Scientist: The target is an Sm domain-containing protein from Thermoactinomyces: MNREQDQILSQLKEKGDTVKIYLVNGYQYQGKVNDFDKYTLSIEVDGEMFVISKKMVSTIEMSKPPEMF

The starting nanobody, numbered sequentially, is: QVQLQESGGGLVQAGGSLRLSCTVSGRIPSIGALGWFRQAAGKGREFVAAMIWGVNIRYHTDSVKGRFTISKDSAKNTMYLQMNSLKPEDTAVYYCAHLVYDVGSLRFLRVDNWGQGTQVTVSS

Modelled complex:
Amino acid sequence: MNREQDQILSQLKEKGDTVKIYLVNGYQYQGKVNDFDKYTLSIEVDGEMFVISKKMVSTIEMSKPPEMF
Amino acid sequence: QVQLQESGGGLVQAGGSLRLSCTVSGRIPSIGALGWFRQAAGKGREFVAAMIWGVNIRYHTDSVKGRFTISKDSAKNTMYLQMNSLKPEDTAVYYCAHLVYDVGSLRFLRVDNWGQGTQVTVSS
């Protein structure tokens, strides 16, 4: 079920791209994915680290268009 | 192969809003991707926005960020493009597309098929 999300999170961590993570409660974080485990991910926003429950993640907005476009 | 049908195009004044719909017949897998492209007269098709169906990942081209938002309604098997603050430069035929996405590289590899398009005209 969440294998695809973890694959994407792994790529975001490796590439260091800035993303915007929208939470189900309306909060947003814009930064770089630092790490993740089974239940959480961490994101660095302007040098500050935040830990987010994966259950709270609604949408991830990618900052760059993918290659091929 | 899924079938794609766009709707919601029309004539609107600059500063106005429209919402485009793309109804999909057929099953979209969780890593399946749908997107919007547009083609202005005399120009090639350009990418506008895309989303990964089951993982809620979305992309927008820079010129529409803050103005356009891609979204979905899974129950209706429908993708949307909410277009706000429209400008004459947004005038184009808008196409829904089914894209091949590689999660291992975060790349869109190709467009599998296109809808027939819906005209959006923004007047000053």

None of these binders has been made or assayed; structures and outcomes alike are predictions.

The first step is R58Y+L99E+S105G+R110P. Binder R58 lies against target T59, forms a salt bridge with E61, and pairs its backbone with I60 and M62. The other sites make little contact. How is the variant's predicted affinity classified?

Colleague: Greatly reduced. No reliable pose emerges, so contacts cannot explain the loss. The starting design remains the parent sequence, which changes only when a step improves on it.

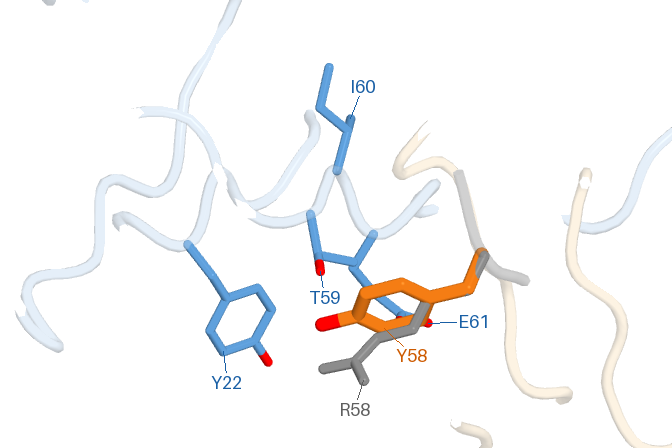
R58Y overlaid on the earlier pose near target T59 and E61, with the old side chain gray, the new orange and target residues blue. The close-ups each come from a single predicted structure, whose polar contacts are dashed; the discussion ignores those that don't recur across predictions.

Scientist: Binder I31 and V55 rest against target E4, with V55 also reaching Q5; binder L99 and L109 lack steady contacts. Could I31T+V55E+L99V+L109N tighten the modelled hold?

Colleague: No, a much looser hold is predicted. Binder T31 still meets target E4, but E55 puts a negative charge beside that glutamate, so repulsion probably contributes.

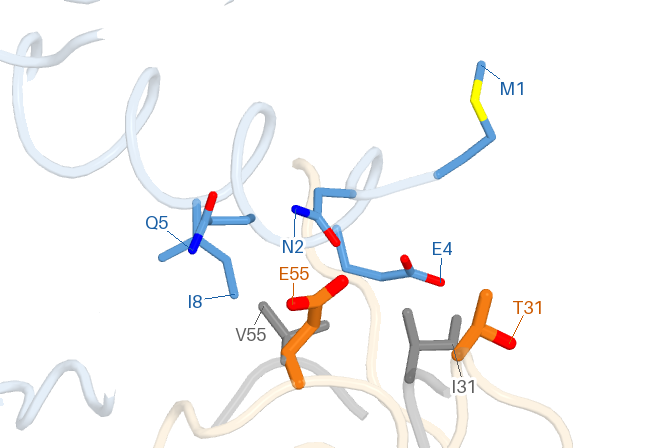
V55E and I31T near target E4 and Q5.

Scientist: Binder L106 nestles among target I8, Q11, L12 and K15, while binder S30 grazes E4. What is your estimate for S30K+L106Y+L109R?

Colleague: It likely impairs binding severely. Binder Y106 meets target Q11 and P66, giving up the rest of leucine's patch, and binder G104 loses its hydrogen bond to Q11. The ring may be too bulky to sit against this helix.

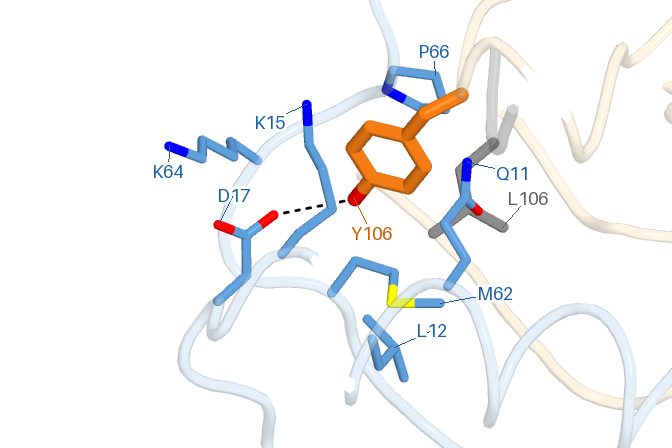
L106Y near target Q11, L12, K15 and P66.

Scientist: N56D+G104L+L106G also replaces that leucine. Binder N56 hydrogen-bonds to the backbones of target S58 and I60, and binder G104 to target Q11. How would you classify it?

Colleague: As strongly affinity-reducing in the prediction. The binder cannot be placed with confidence, so blaming the missing leucine side chain is only a guess.

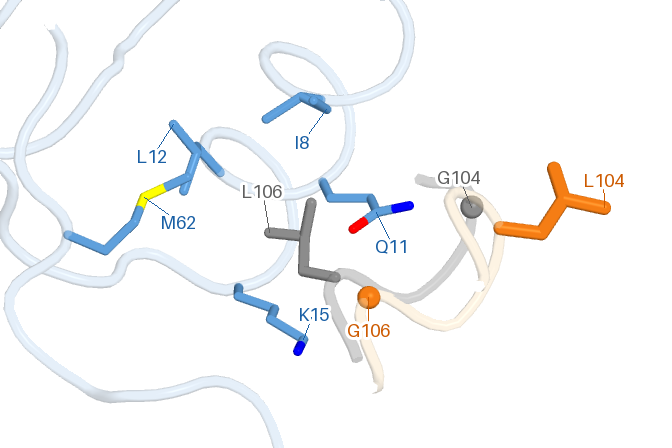
L106G and G104L with target I8, Q11, L12 and K15.

Scientist: Could N56D+R58A+L106G give a tighter predicted hold? It changes the binder residues facing target S58, E61 and the helix around I8.

Colleague: No, the computed hold is far looser. Backbone pairing with target I60 and M62 survives, but the S58 bond, E61 salt bridge and leucine packing vanish. Binder G106 instead pairs with target E67. Backbone bonds apparently cannot make up for the lost side chains.

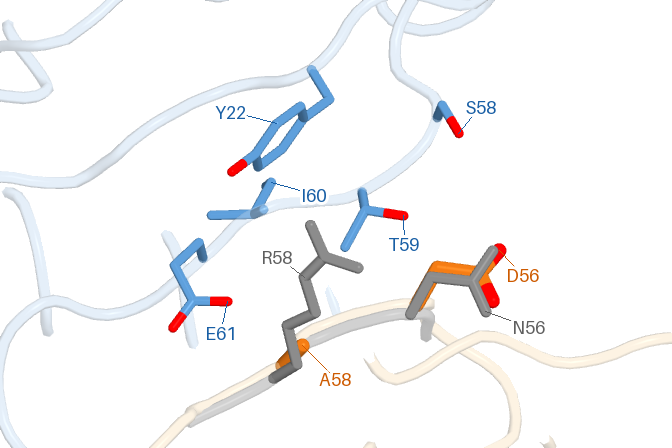
R58A and N56D beside target S58 through E61.

Scientist: Binder F108 leans on target P66, while binder Y101 and S105 skim the target helix. Estimate the effect of Y101H+S105N+F108H.

Colleague: Binding is expected to suffer. Binder H108 hydrogen-bonds to target E67 and meets F69, leaving P66, while binder V103 loses target Q7 and I8. The CDR3 loop may be trading away useful nonpolar packing.

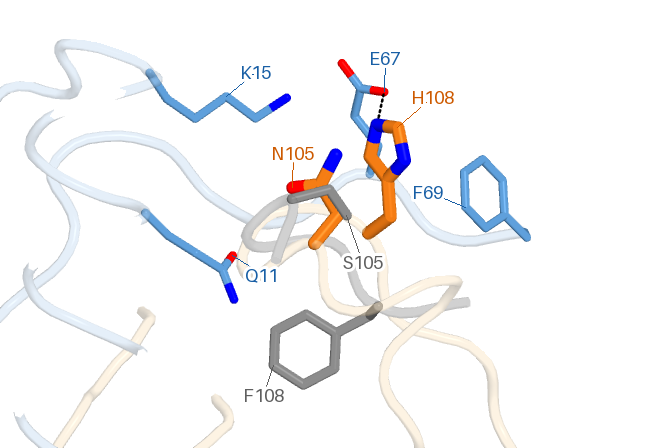
F108H and S105N near target Q11, K15, E67 and F69, with the old binder overlaid on the new pose.

Scientist: Binder V103 touches target Q7 and I8. R58K+V103I+L106G changes it along with the arginine at target E61 and the helix-facing leucine. Which class does this fall in?

Colleague: Predicted to be sharply affinity-reducing, with no dependable pose. Every variant carrying L106G so far fares badly, which casts suspicion on it without isolating it.

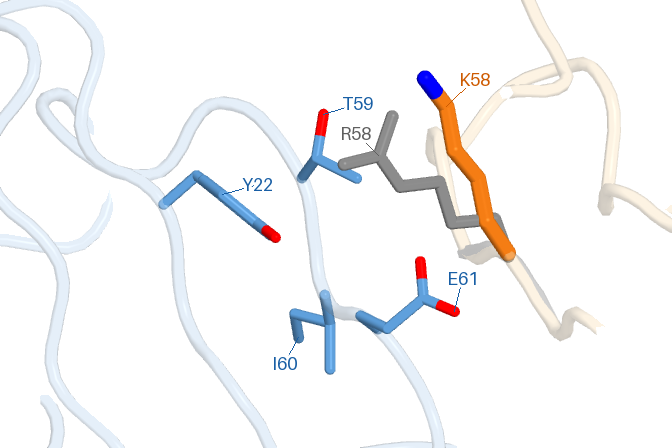
R58K with target T59, I60 and E61.

Scientist: Binder I57 contacts target I8, I60 and M62, R58 bridges to target E61, and G104 bonds to target Q11. Could I57V+R58V+G104L tighten the computed hold?

Colleague: Yes, a tighter hold is predicted, and this becomes the parent sequence. Binder V57 keeps target I8 and M62, and L104 keeps the Q11 bond. Binder V58 loses the salt bridge but retains the packing and backbone pairing. Valine favors extended strands, which may suit pairing with the target strand, though no single mutation can take the credit.

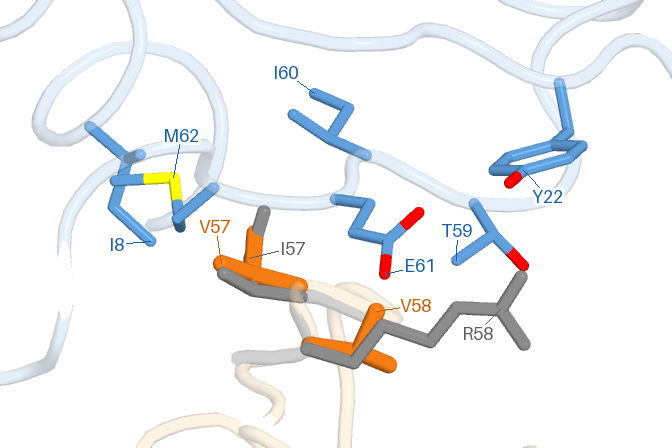
R58V and I57V near target I8 and T59 through M62.

Scientist: In this parent sequence, binder F108 lies against target P66 and M68 and pairs its backbone with E67 and F69. Binder G54 brushes target N2, and N56 bonds to target S58 and I60. What do you estimate for G54Y+N56H+F108L?

Colleague: A large predicted impairment. Disturbing residues at both the target's strand and its tail could be responsible, but there is no trustworthy pose to show it.

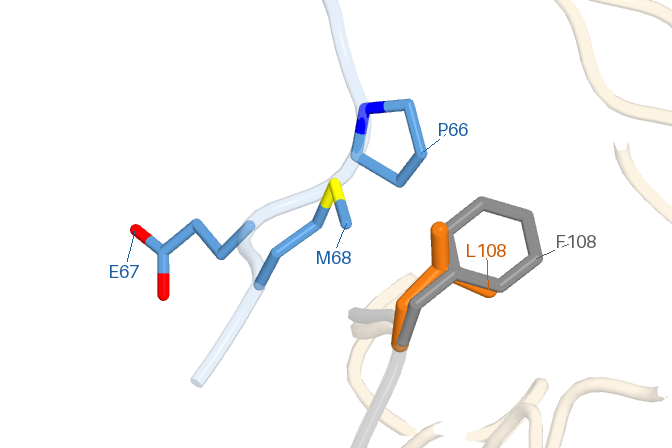
F108L with target P66, E67 and M68.

Scientist: Binder S30 now hydrogen-bonds to target E4, and Y59 sits against target M62 and P66. Binder R110 rests on target F69, which L109 only grazes. Classify S30H+Y59L+L109Y+R110F.

Colleague: Strongly affinity-reducing, as modelled. Binder L59 keeps tyrosine's partners and adds target P65, but H30 loses the E4 bond and F110 leaves F69. Those losses may outweigh the new contacts.

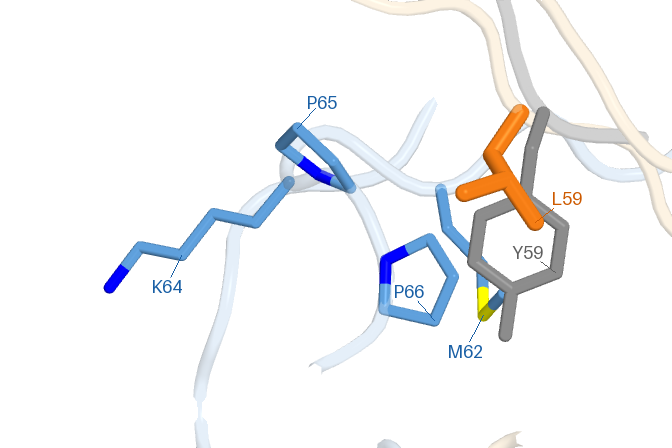
Y59L near target M62, P65 and P66.

Scientist: Binder G54 and V55 lie by the target's N-terminal end, while F108 and R110 engage its tail. Could G54N+V55K+F108T+R110I strengthen the predicted grip?

Colleague: No, it is expected to be much looser. Lysine near target E4 looks attractive on paper, but the pose is too uncertain to show a salt bridge or explain the result.

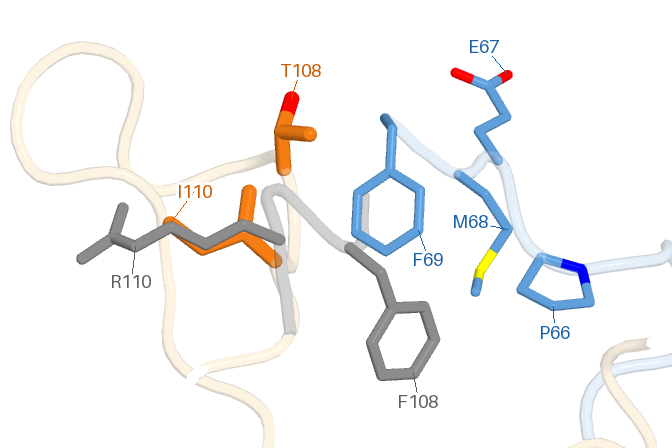
F108T and R110I overlaid on the earlier pose near target P66 through F69.

Scientist: Binder I31 touches target E4, and R107 forms a salt bridge with target E67. Binder G54 and S105 just reach target N2 and K15, respectively. Estimate what I31P+G54I+S105I+R107Y does.

Colleague: It likely improves binding, and these mutations join the parent sequence. Binder Y107 spreads across target E67, M68 and F69 and hydrogen-bonds to the M68 backbone. Binder P31 keeps target E4, L104 gains target Q7, and I54 and I105 make only glancing contact. Broader coverage of the tail is a plausible reason, though tyrosine's share is not isolated.

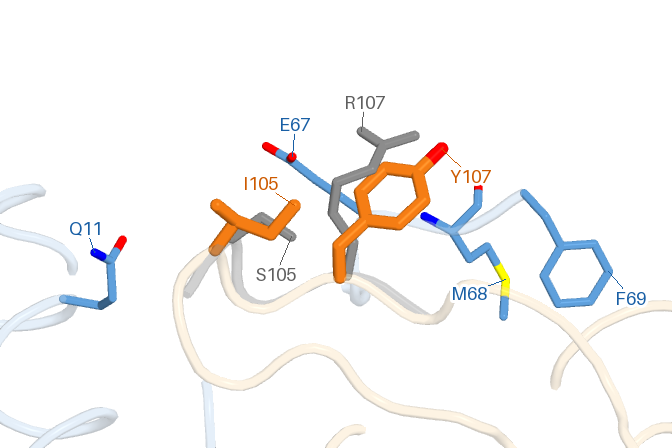
R107Y and S105I near target Q11, E67, M68 and F69.

Scientist: I54G+V57I+V58R+Y107R restores starting residues where the binder grazes target E4, lays its valines along the strand and covers the tail with tyrosine. What is the classification?

Colleague: Heavily affinity-reducing in the prediction. Salt bridges to target E61 and E67 return, but tyrosine's packing goes, as do framework contacts from binder F47 and D62 to target P66 and P65. Close fit seems to matter more here than charge pairing.

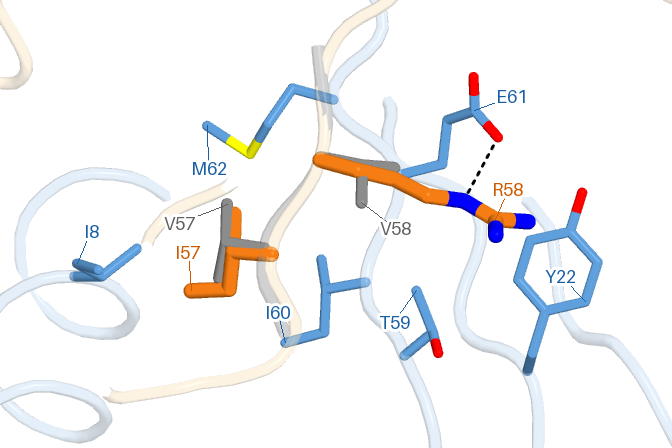
V58R and V57I near target I8, I60, E61 and M62.

Scientist: Binder N56 bonds to target S58 and I60, V103 contacts target E4, Q7 and I8, and L109 skims target F69. Could N56D+V103I+L109V tighten the modelled hold?

Colleague: No, the predicted hold loosens greatly. Binder I103 and V109 keep the same partners, but D56 loses the S58 bond. Unlike asparagine, aspartate has no side-chain donor for a backbone carbonyl, which may account for that.

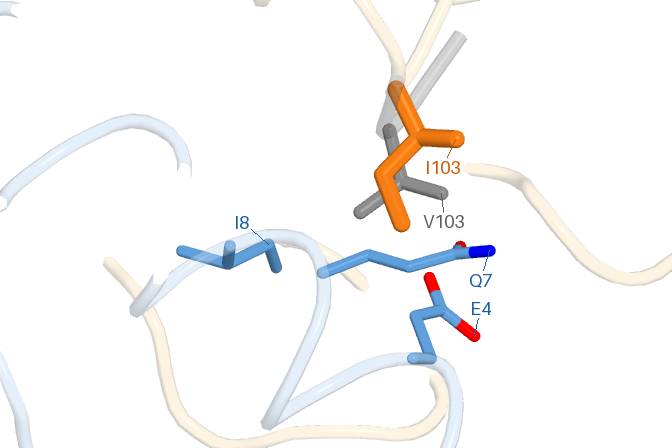
V103I beside target E4, Q7 and I8.

Scientist: Binder I54 brushes target E4, L99 now meets target F69, and F108 runs along target P66 through F69. What is your estimate for I54V+L99I+F108M?

Colleague: Binding is predicted to weaken substantially. Binder M108 touches only target F69 and loses the backbone pairing, while I99 loses steady contact. The phenylalanine ring may help align the loop with the target's tail.

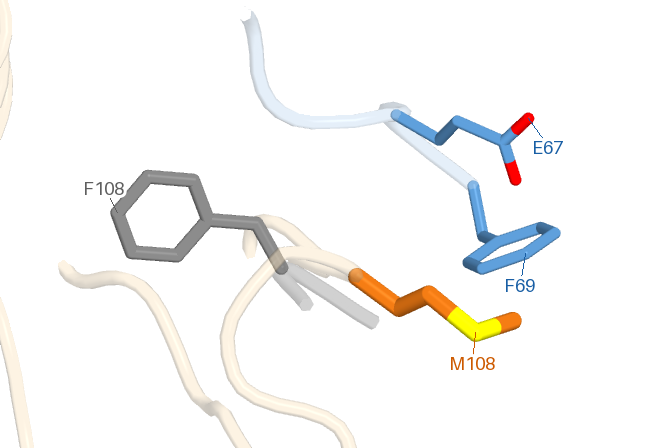
F108M near target E67 and F69, with the old binder overlaid on the new pose.

Scientist: Binder N56 bonds to the target strand, Y101 grazes target I8, V103 rests on the helix and Y107 covers the tail. Classify N56S+Y101F+V103I+Y107W.

Colleague: Computed to be strongly affinity-reducing. Binder S56 loses target S58, and W107 keeps only target E67, without the M68 hydrogen bond. Serine may be too short, and tryptophan may miss tyrosine's shape and hydroxyl.

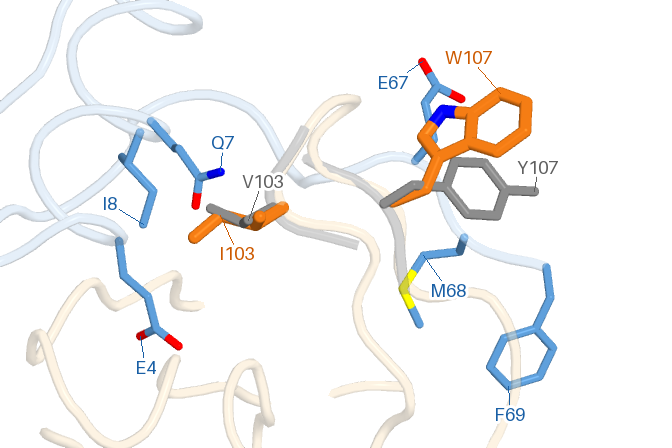
V103I and Y107W near target E4, Q7, I8 and E67 through F69.

Scientist: N56Q+Y107V+R110Y changes the binder residues bonded to target S58 and M68, plus an arginine that now only skirts target F69. Is binding expected to improve, worsen or stay level?

Colleague: It is expected to worsen greatly. Binder Q56 bonds to target T59 instead of S58, V107 keeps target E67 and F69 but loses M68, and Y110 has no steady partner. Side-chain reach seems to matter at both strand and tail.

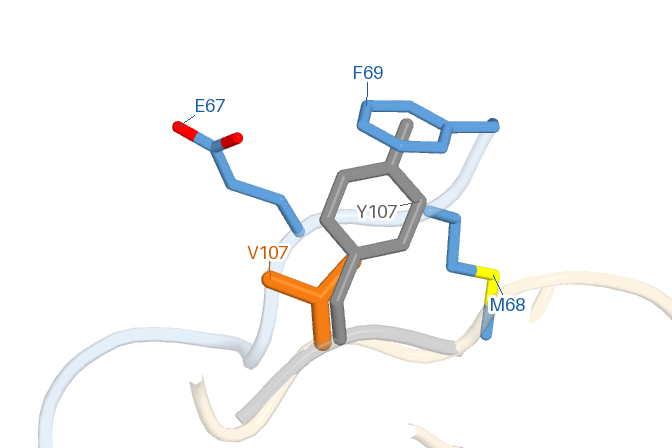
Y107V beside target E67, M68 and F69.

Scientist: Binder L106 sits against target I8, Q11 and K15, and N56 bonds to target S58 and I60. Binder G32 and L109 lightly touch target E4 and F69, respectively. How does G32A+N56H+L106I+L109A classify?

Colleague: As affinity-reducing in the prediction. Binder I106 gains target L12 and M62 but loses K15, and A109 pairs with the target's tail. Binder H56 trades target S58 for T59, while S30 and P31 let go of target E4. Those losses may outweigh the gains.

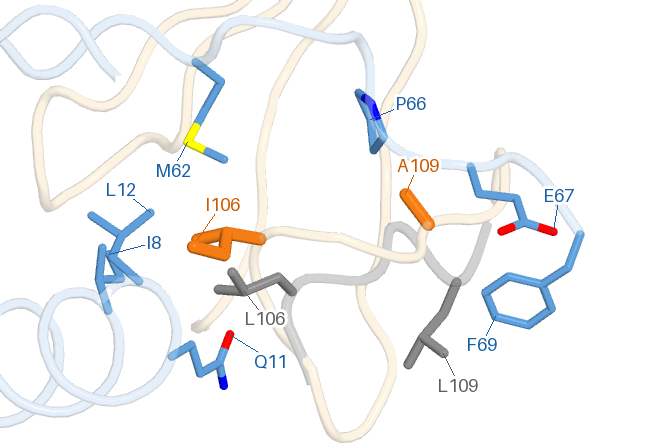
L106I and L109A near target I8, L12, M62, P66 and F69.

Scientist: Which design comes out best overall?

Colleague: The one combining I57V+R58V+G104L with I31P+G54I+S105I+R107Y. It has a confidently modelled interface and is predicted to bind better than the start: QVQLQESGGGLVQAGGSLRLSCTVSGRIPSPGALGWFRQAAGKGREFVAAMIWIVNVVYHTDSVKGRFTISKDSAKNTMYLQMNSLKPEDTAVYYCAHLVYDVLILYFLRVDNWGQGTQVTVSS

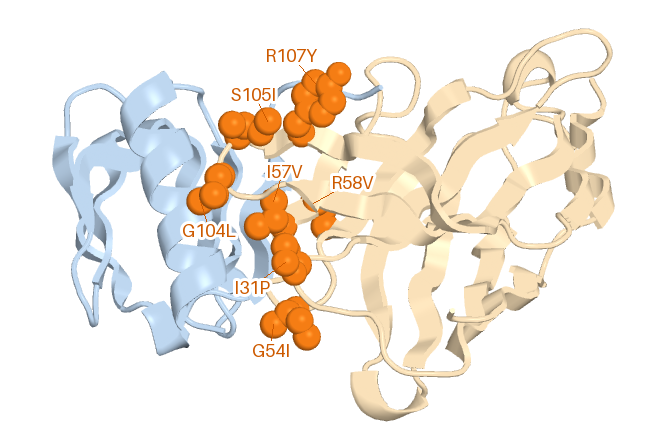
The final complex, with the target pale blue, the binder pale orange and side chains that differ from the start as orange spheres.

Scientist: So what does this target want from a binder?

Colleague: The mutations come in groups, so preferences at single positions are inferences. Along target strand S58 to M62, the predictions favor backbone pairing with CDR2, compact valines at binder 57 and 58, and asparagine at 56 to reach the S58 backbone.

Against the target helix, they favor nonpolar binder residues P31, V55, V103, L104 and L106, with binder S30 hydrogen-bonding to target E4. Along the tail, target P66 to F69, they favor the rings of binder Y107 and F108, supported by F47, Y59 and L99.

They argue against replacing binder N56 or F108, putting glycine or a bulky ring at 106, or placing a negative charge beside target E4. They also disfavor giving up close packing to regain salt bridges with target E61 and E67.